# Designing a minibinder for a histidine phosphatase family protein from Actinomycetes

Target sequence: MRLVLLRHGETDLNTRNRFQSQADTPLNAEGRRQARAAAERLTPGRWAAVHASPLVRAVETARPAAERLGLPLSTLDGLRERHLGTVDGLDRTRYAAEDPEAMRRLLTDPDYGPPGGETGAQAHRRFLAALRGLVAADHDGPVLVVTHGGVLNLLRGGLPGGAHGAMVGNCRAVGLDAVLSPDGELQIEGWRWDVAPHECEDGPVAASSPTPNERTPA

Starting binder: DQEDEFLELVEYYAKKFGVNAEQYKEFAKTIFKLFKDFKPEKNGDSNFSEDEMIEIVEMIMSLNN

The two are predicted to dock like this:
Amino acid sequence: MRLVLLRHGETDLNTRNRFQSQADTPLNAEGRRQARAAAERLTPGRWAAVHASPLVRAVETARPAAERLGLPLSTLDGLRERHLGTVDGLDRTRYAAEDPEAMRRLLTDPDYGPPGGETGAQAHRRFLAALRGLVAADHDGPVLVVTHGGVLNLLRGGLPGGAHGAMVGNCRAVGLDAVLSPDGELQIEGWRWDVAPHECEDGPVAASSPTPNERTPA
Amino acid sequence: DQEDEFLELVEYYAKKFGVNAEQYKEFAKTIFKLFKDFKPEKNGDSNFSEDEMIEIVEMIMSLNN
Repeated sequence: MRLVLLRHGETDLNTRNRFQSQADTPLNAEGRRQARAAAERLTPGRWAAVHASPLVRAVETARPAAERLGLPLSTLDGLRERHLGTVDGLDRTRYAAEDPEAMRRLLTDPDYGPPGGETGAQAHRRFLAALRGLVAADHDGPVLVVTHGGVLNLLRGGLPGGAHGAMVGNCRAVGLDAVLSPDGELQIEGWRWDVAPHECEDGPVAASSPTPNERTPA
Repeated sequence: DQEDEFLELVEYYAKKFGVNAEQYKEFAKTIFKLFKDFKPEKNGDSNFSEDEMIEIVEMIMSLNN
């Protein structure tokens, strides 16, 4: 089954160096343009379903696609961004300066969670459980899944062949070919990282390595 | 000092993804110093490899949720 995991469009917090988790920030004008542009490239009749995180930035990103495709939009709590608790909405530079050890753990420790938030491991398990539920529905076409940068980044370590390189851009996607193993675990057979969602409509999703472009040494 | 080389990598990736590098500049300096303070010395040197600096840039960019 093909899952096309779309990161929501741009918000004002994306442009302001702030943590963005459960605070229900809407798309900005650029984010709305991105969502519309991405939807316009989708082919009606090629898609089986549209799901989104219930956060408004994901719903607003999904809505033009659902309208273009003539599909109902449904929300799934498991698609939410990693809960960041007390760090949500904070300036990242100020936070890192005031509590550098907490910042280091947030970046590097999968078992660390900010007060009132999720650990990276908890968010990853929750997100995978939501994806397992979508694959279990056994759709015949690609499924569009609108979600967030943080939970998408947590997938990178579990991909076949590993993924390195840049984040998934706003209104950019991760394409997955996924099945359930006999014991019900999610098994990823192929993937593409940081692509336009329409690029995942046809053909096999081959593993790709999102290697950052090398710069010439100075 | 590797900070200038690191900030060039940050600017390169910010441009690649269409984001404002200036807003990342102070955060990137803060994170680079943070990881530098935790890097053990080896042969009197605590420098990062280019791959390590790229990994730090990736961490910084991944926080743009």

All structures and outcomes here were predicted computationally, and none has been tested experimentally.

## Helix 2 and the binder's tail

The first candidate, F38Y, M61A and N65R, was predicted to be harmful relative to the starting design, which remained the baseline. Binder Y38 added a hydrogen bond to target E101, and A61 still touched target M167. At the binder's tail, however, R65 lost hydrogen bonds to target R7, H8 and E81 and brought its positive charge near target R82, a plausible source of the penalty.

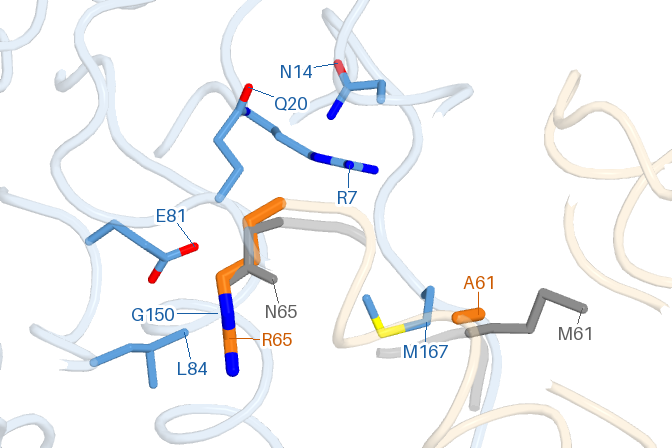
N65R and M61A near target R7, E81 and M167, with old side chains gray, new ones orange and target residues blue. Here and below, any dashes link polar atoms that lie close in one sampled model; a bond that most other predictions lack is treated as absent in the text.

F17Y, F27L and A28G together were predicted to be helpful, and became the baseline. Binder Y17 extended its packing from target A166 to M167. The smaller L27 stayed against target R92 and T93 but left M103, while position 28 had no lasting contact in either form. Binder T30 also reached target A97, so helix 2 may have settled differently, though no single replacement could be credited.

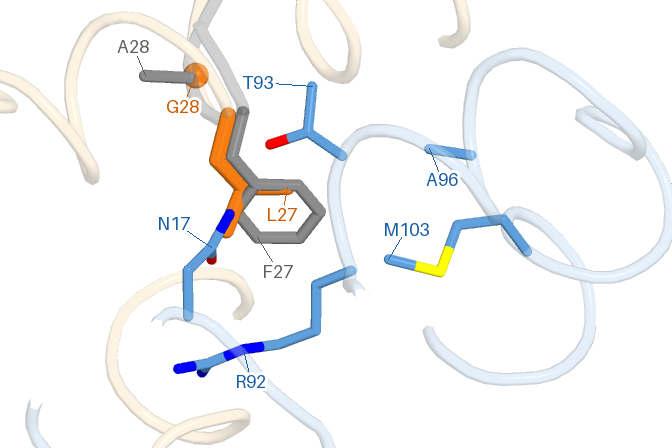
F27L and A28G beside target R92, T93 and M103.

E58D, M61F and L63F were predicted to make little difference, so the baseline stood. Binder D58 traded a hydrogen bond with target G165 for a salt bridge with R215. F61 kept target M167, and F63 packed against target F19, L106 and L107, suggesting room there for a larger nonpolar group.

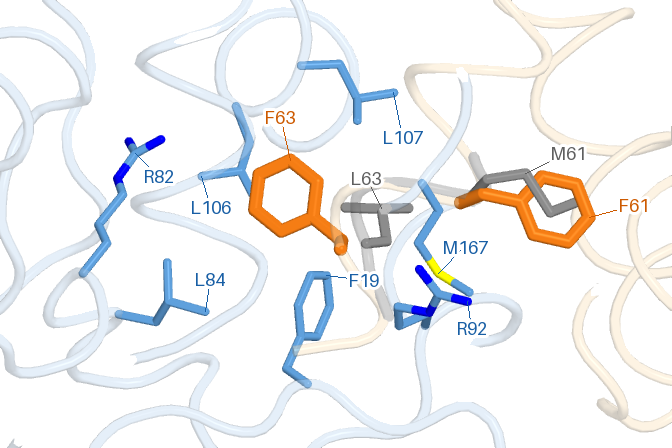
L63F and M61F with target F19, L106, L107 and M167.

The next candidate combined T30V, L34I and V57A. It was predicted to be advantageous, and all three were carried forward. Binder V30 covered target A96 and A97 as threonine had, but with a methyl in place of a hydroxyl, which probably suited those alanines. I34 retained target P100, M103 and R104 and added A96. Position 57 stayed clear of the target, while elsewhere binder Y12 and I54 gained contact with target T216.

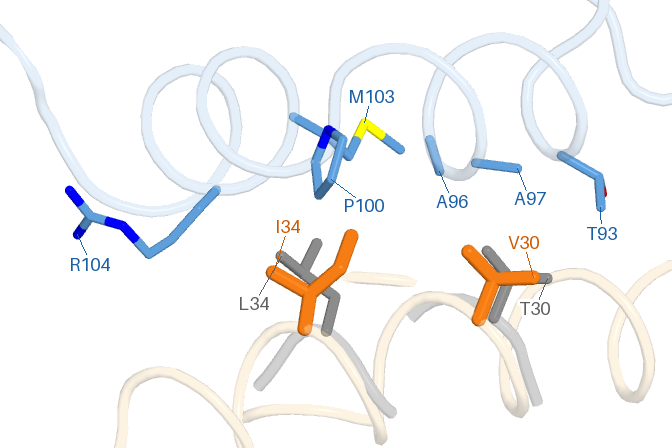
L34I and T30V against target A96, A97, P100, M103 and R104.

## Helix 3 and its neighbours

F38Q, E58D and M61P were predicted to be damaging and were dropped. Binder Q38 still lay against target R104, but D58 lost the glutamate's salt bridges to target R156 and R215, and P61 kept target M167 without A166. Proline cannot donate a backbone hydrogen bond, so it may have disturbed helix 3.

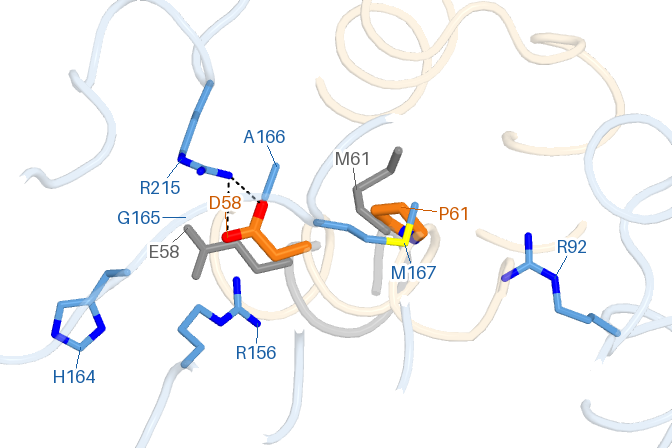
E58D and M61P near target R156, A166, M167 and R215.

The prediction for Y12E, F38Q and M59L was neutral, leaving the baseline unchanged. Binder Y12 had lain along target E214 to P217 and hydrogen-bonded to the backbone there, whereas E12 touched only P217. Q38 kept target R104, and L59 only grazed target L107 and T108. The tyrosine's extensive contacts were apparently dispensable.

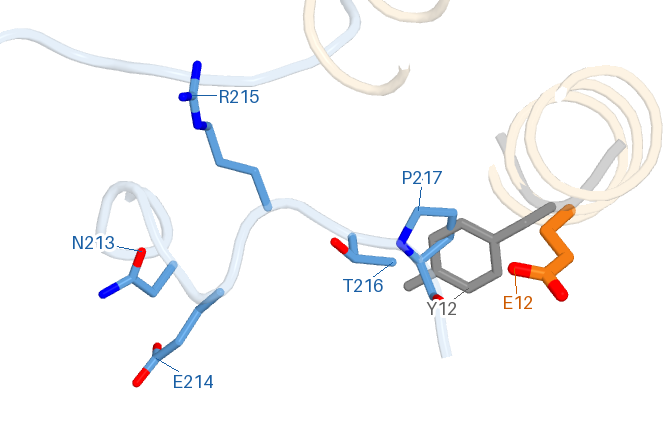
Y12E beside target N213 to P217.

V19Q, F38Q and E58D were predicted to be harmless, without displacing the baseline. Binder Q19 made a new contact with target M167, Q38 stayed on target R104, and D58 kept one salt bridge, to target R156. Since F38Q and E58D had also accompanied M61P, the proline was the likelier cause of that earlier loss.

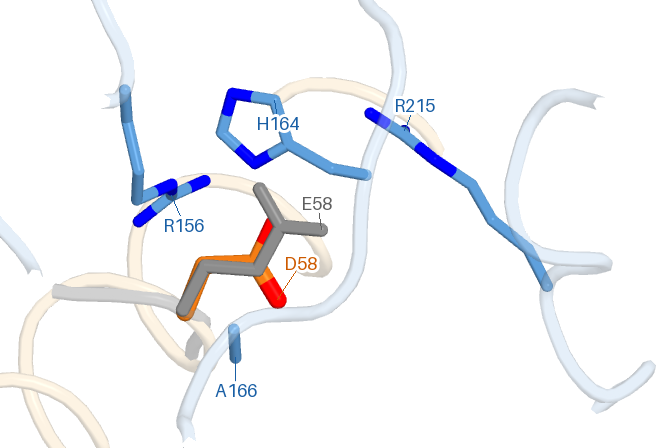
E58D near target R156 and R215.

## Helix 1 and the end of helix 3

Y12R, Y13I and L63V were set aside, as they were predicted to be harmful. Binder positions 12 and 13 both disengaged, removing Y13's packing on target A166 and R215 and its hydrogen bond to the R215 backbone. The shorter V63 kept target L107 and a backbone hydrogen bond to R92, but stopped packing on that arginine. Given the tolerance of Y12E, positions 13 and 63 were the stronger suspects.

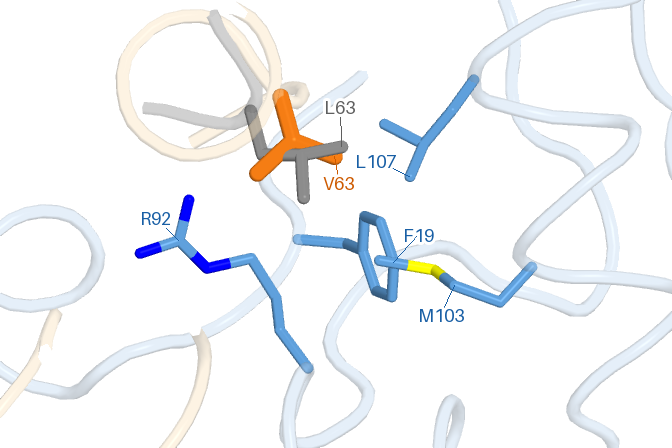
L63V with target R92 and L107.

For M61Y, L63Q and N64F, the predicted effect was damaging, and the baseline held. Binder Y61 retained only target M167, and polar Q63 lost leucine's packing on target R92 and L107. F64 gave up hydrogen bonds to target R7 and settled among target F19, L84, L106 and L107, while binder N65 lost contacts with target Q20 and E81. The ring's new packing seemingly did not make up for rearranging the tail.

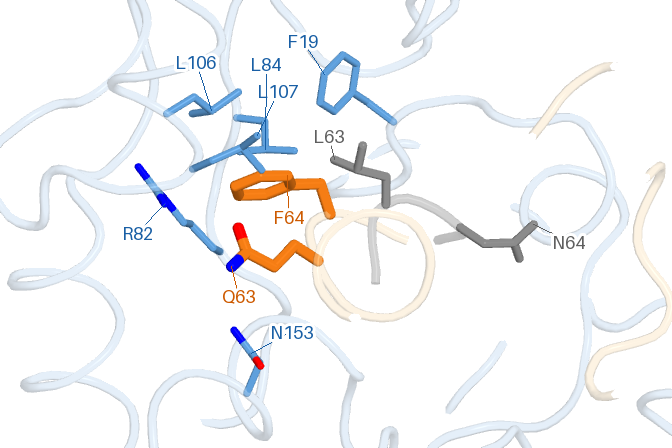
N64F and L63Q near target F19, L84, L106 and L107, with the old binder laid onto the new pose.

Y13H, M61L and N64E were predicted to be tolerated but were not adopted. Binder H13 preserved the hydrogen bond to the backbone of target R215, and L61 covered target A166 and M167 as methionine had. E64 formed salt bridges with target R7 and R92, a gain perhaps offset by binder L63 losing its hold on R92.

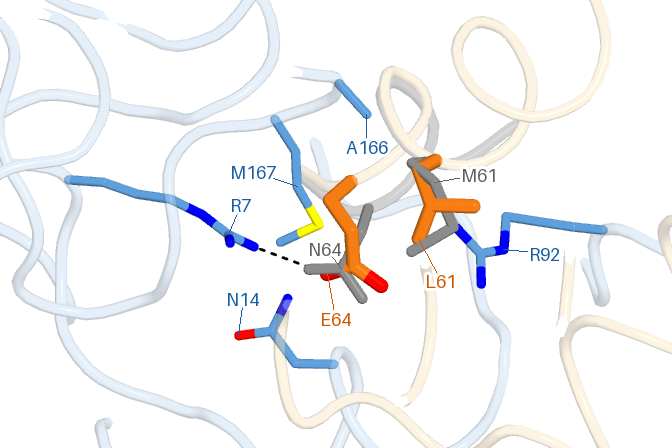
N64E and M61L with target R7, R92, A166 and M167.

Little change was predicted for Y17F, Q23I and E58F, and the baseline stayed. Binder F17 and I23 lost hydrogen bonds to the backbone of target A166 and T15, respectively, while still packing on target M167 and N17. F58 touched target A166 but forfeited both salt bridges. These polar interactions therefore appeared inessential.

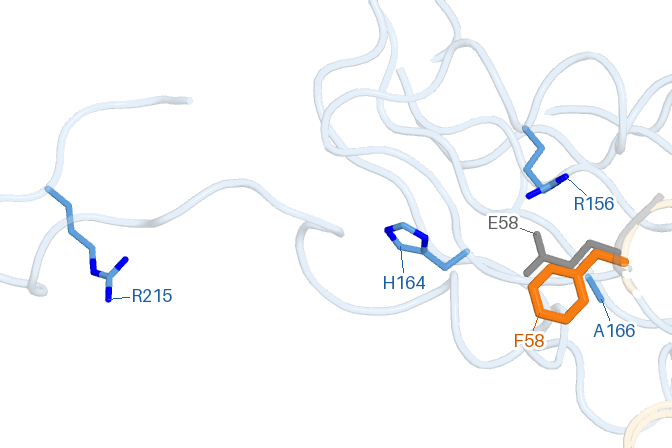
E58F near target R156, A166 and R215.

The candidate carrying Y13H, E58F and L63Y was predicted to be harmful and went no further. This time binder H13 merely brushed target E214, and F58 lay on target G165 and N213. Y63 packed on target L106 and L107 and hydrogen-bonded to R82 and the L106 backbone. Y13H, E58F and L63F had each appeared in tolerated candidates, so the added hydroxyl may have fitted poorly despite its bonds, or the combination was at fault.

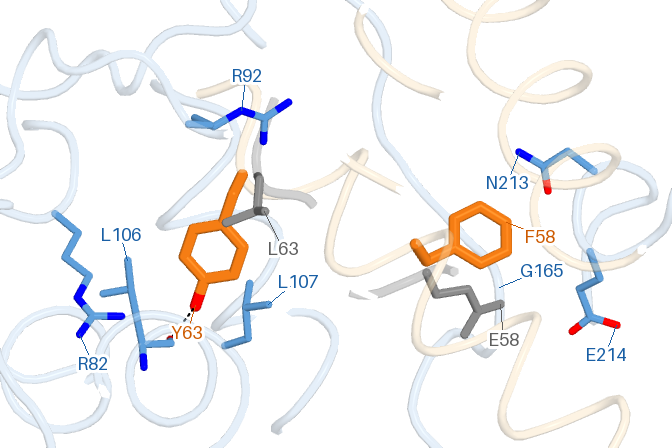
L63Y and E58F with target R82, L106, L107, G165 and N213.

## The face of helix 2 and its flanks

Q23N, L27H and F35Y were predicted to be severely damaging and were discarded. The shorter binder N23 lost its hydrogen bond to target T15. H27 stayed on target R92 and T93, adding a hydrogen bond to T93, and Y35 still packed on target L107 and T108. The contacts did not explain so large a drop, though burying polar groups at formerly nonpolar positions could have been costly.

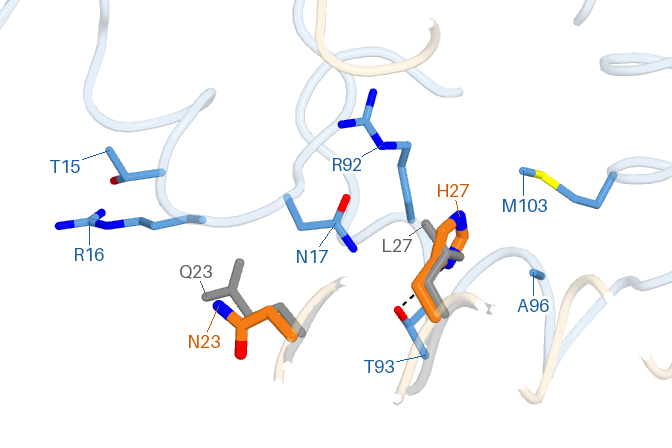
L27H and Q23N near target T15, N17, R92 and T93.

A very harmful effect was predicted for F35L, E58R and L63A, which were not kept. Binder L35 left target L107 and T108 for R104, and A63 scarcely reached the target, so two contacts with L107 vanished together. R58 hydrogen-bonded to the target backbone from A163 to G165 but sat near the positive target R156. The binder shifted, plausibly through both lost packing and charge repulsion.

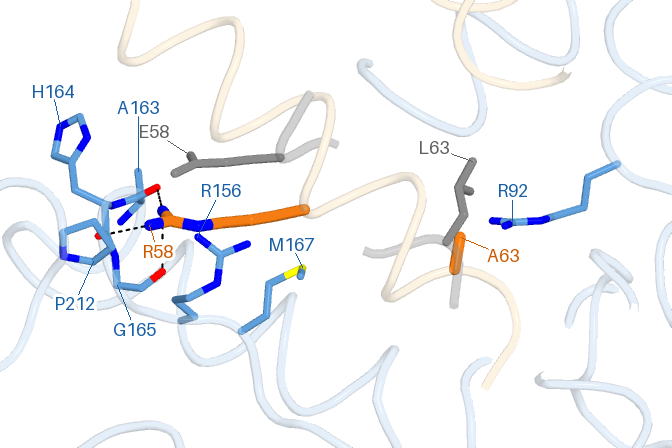
E58R and L63A with target R92, R156 and A163 to G165.

Y12W, E26A and I54V were predicted to be harmless, and the baseline was retained. Binder W12 and V54 lost contact with the target's tail, including T216, while position 26 only skimmed target T93 before and after. Again, that tail seemed to contribute little.

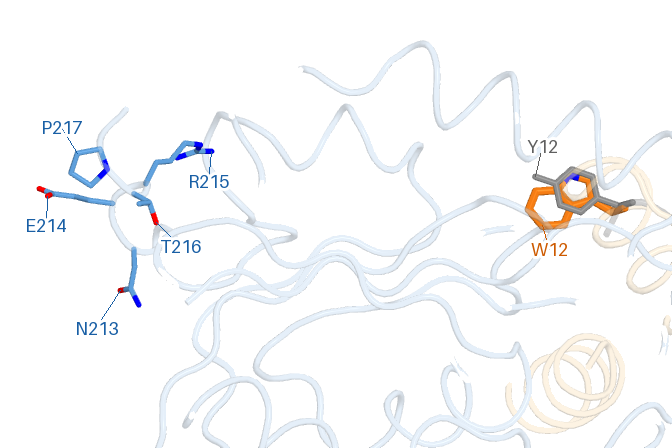
Y12W beside target N213 to P217.

Y24V, F35G and S62V were rejected as highly damaging in the prediction. Binder position 24 remained marginal, and V62 added target M167 to its contact with N153. G35 lost all packing on target L107 and T108, and glycine also tends to destabilize helices. Every candidate replacing F35 had fared far worse, implicating this ring, although it was never changed alone.

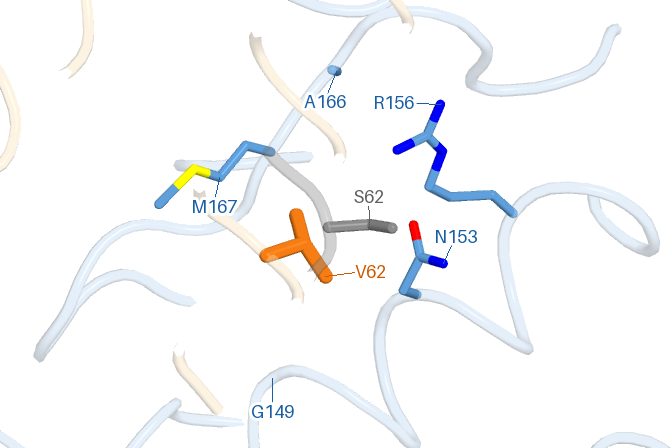
S62V near target N153 and M167.

F38Y, E58D and M59E were predicted to be harmful, so the baseline remained. Binder Y38 again hydrogen-bonded to target E101, and D58 kept a salt bridge with target R215. E59 abandoned target L107 to pair with R156. Exchanging nonpolar packing for an ion pair may have been a poor trade, though F38Y had also appeared in an earlier harmful candidate.

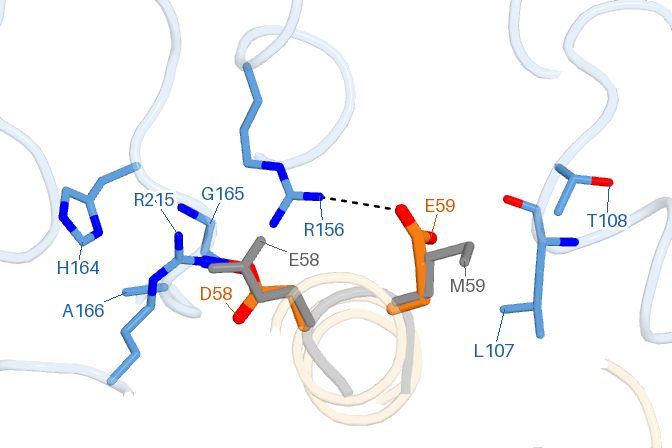
E58D and M59E with target L107, R156 and R215.

## The interface as a whole

The best design carried F17Y, F27L, A28G, T30V, L34I and V57A. It was predicted to be far better than the start, with a confidently modelled interface.

Best design: DQEDEFLELVEYYAKKYGVNAEQYKELGKVIFKIFKDFKPEKNGDSNFSEDEMIEIAEMIMSLNN

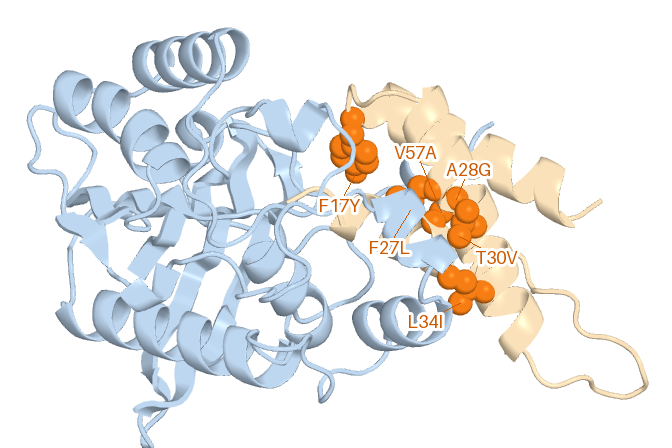
The final complex, with the target pale blue, the binder pale orange and side chains that differ from the start as orange spheres.

The predictions favored a nonpolar helix 2 face of binder L27, V30, I31, I34 and F35, covering the target from R92 to T108. Target L107 appeared central, contacted by binder I31, F35, M59 and L63. The preferred side chains were phenylalanine at binder position 35, leucine or phenylalanine at 63, and methionine or leucine at 59. Target M167 suited methionine, leucine or phenylalanine at binder position 61, and the target's R7, N14 and Q20 region suited the polar tail, with asparagine or glutamate at 64 and asparagine at 65.

Binder positions 12 and 58 were more permissive, and extra hydrogen bonds or salt bridges did not reliably help. With the caution that replacements always came in groups, the predictions argued against shrinking or adding polarity to the side chains around target L107, putting proline in helix 3, and placing arginine near target R82 or R156.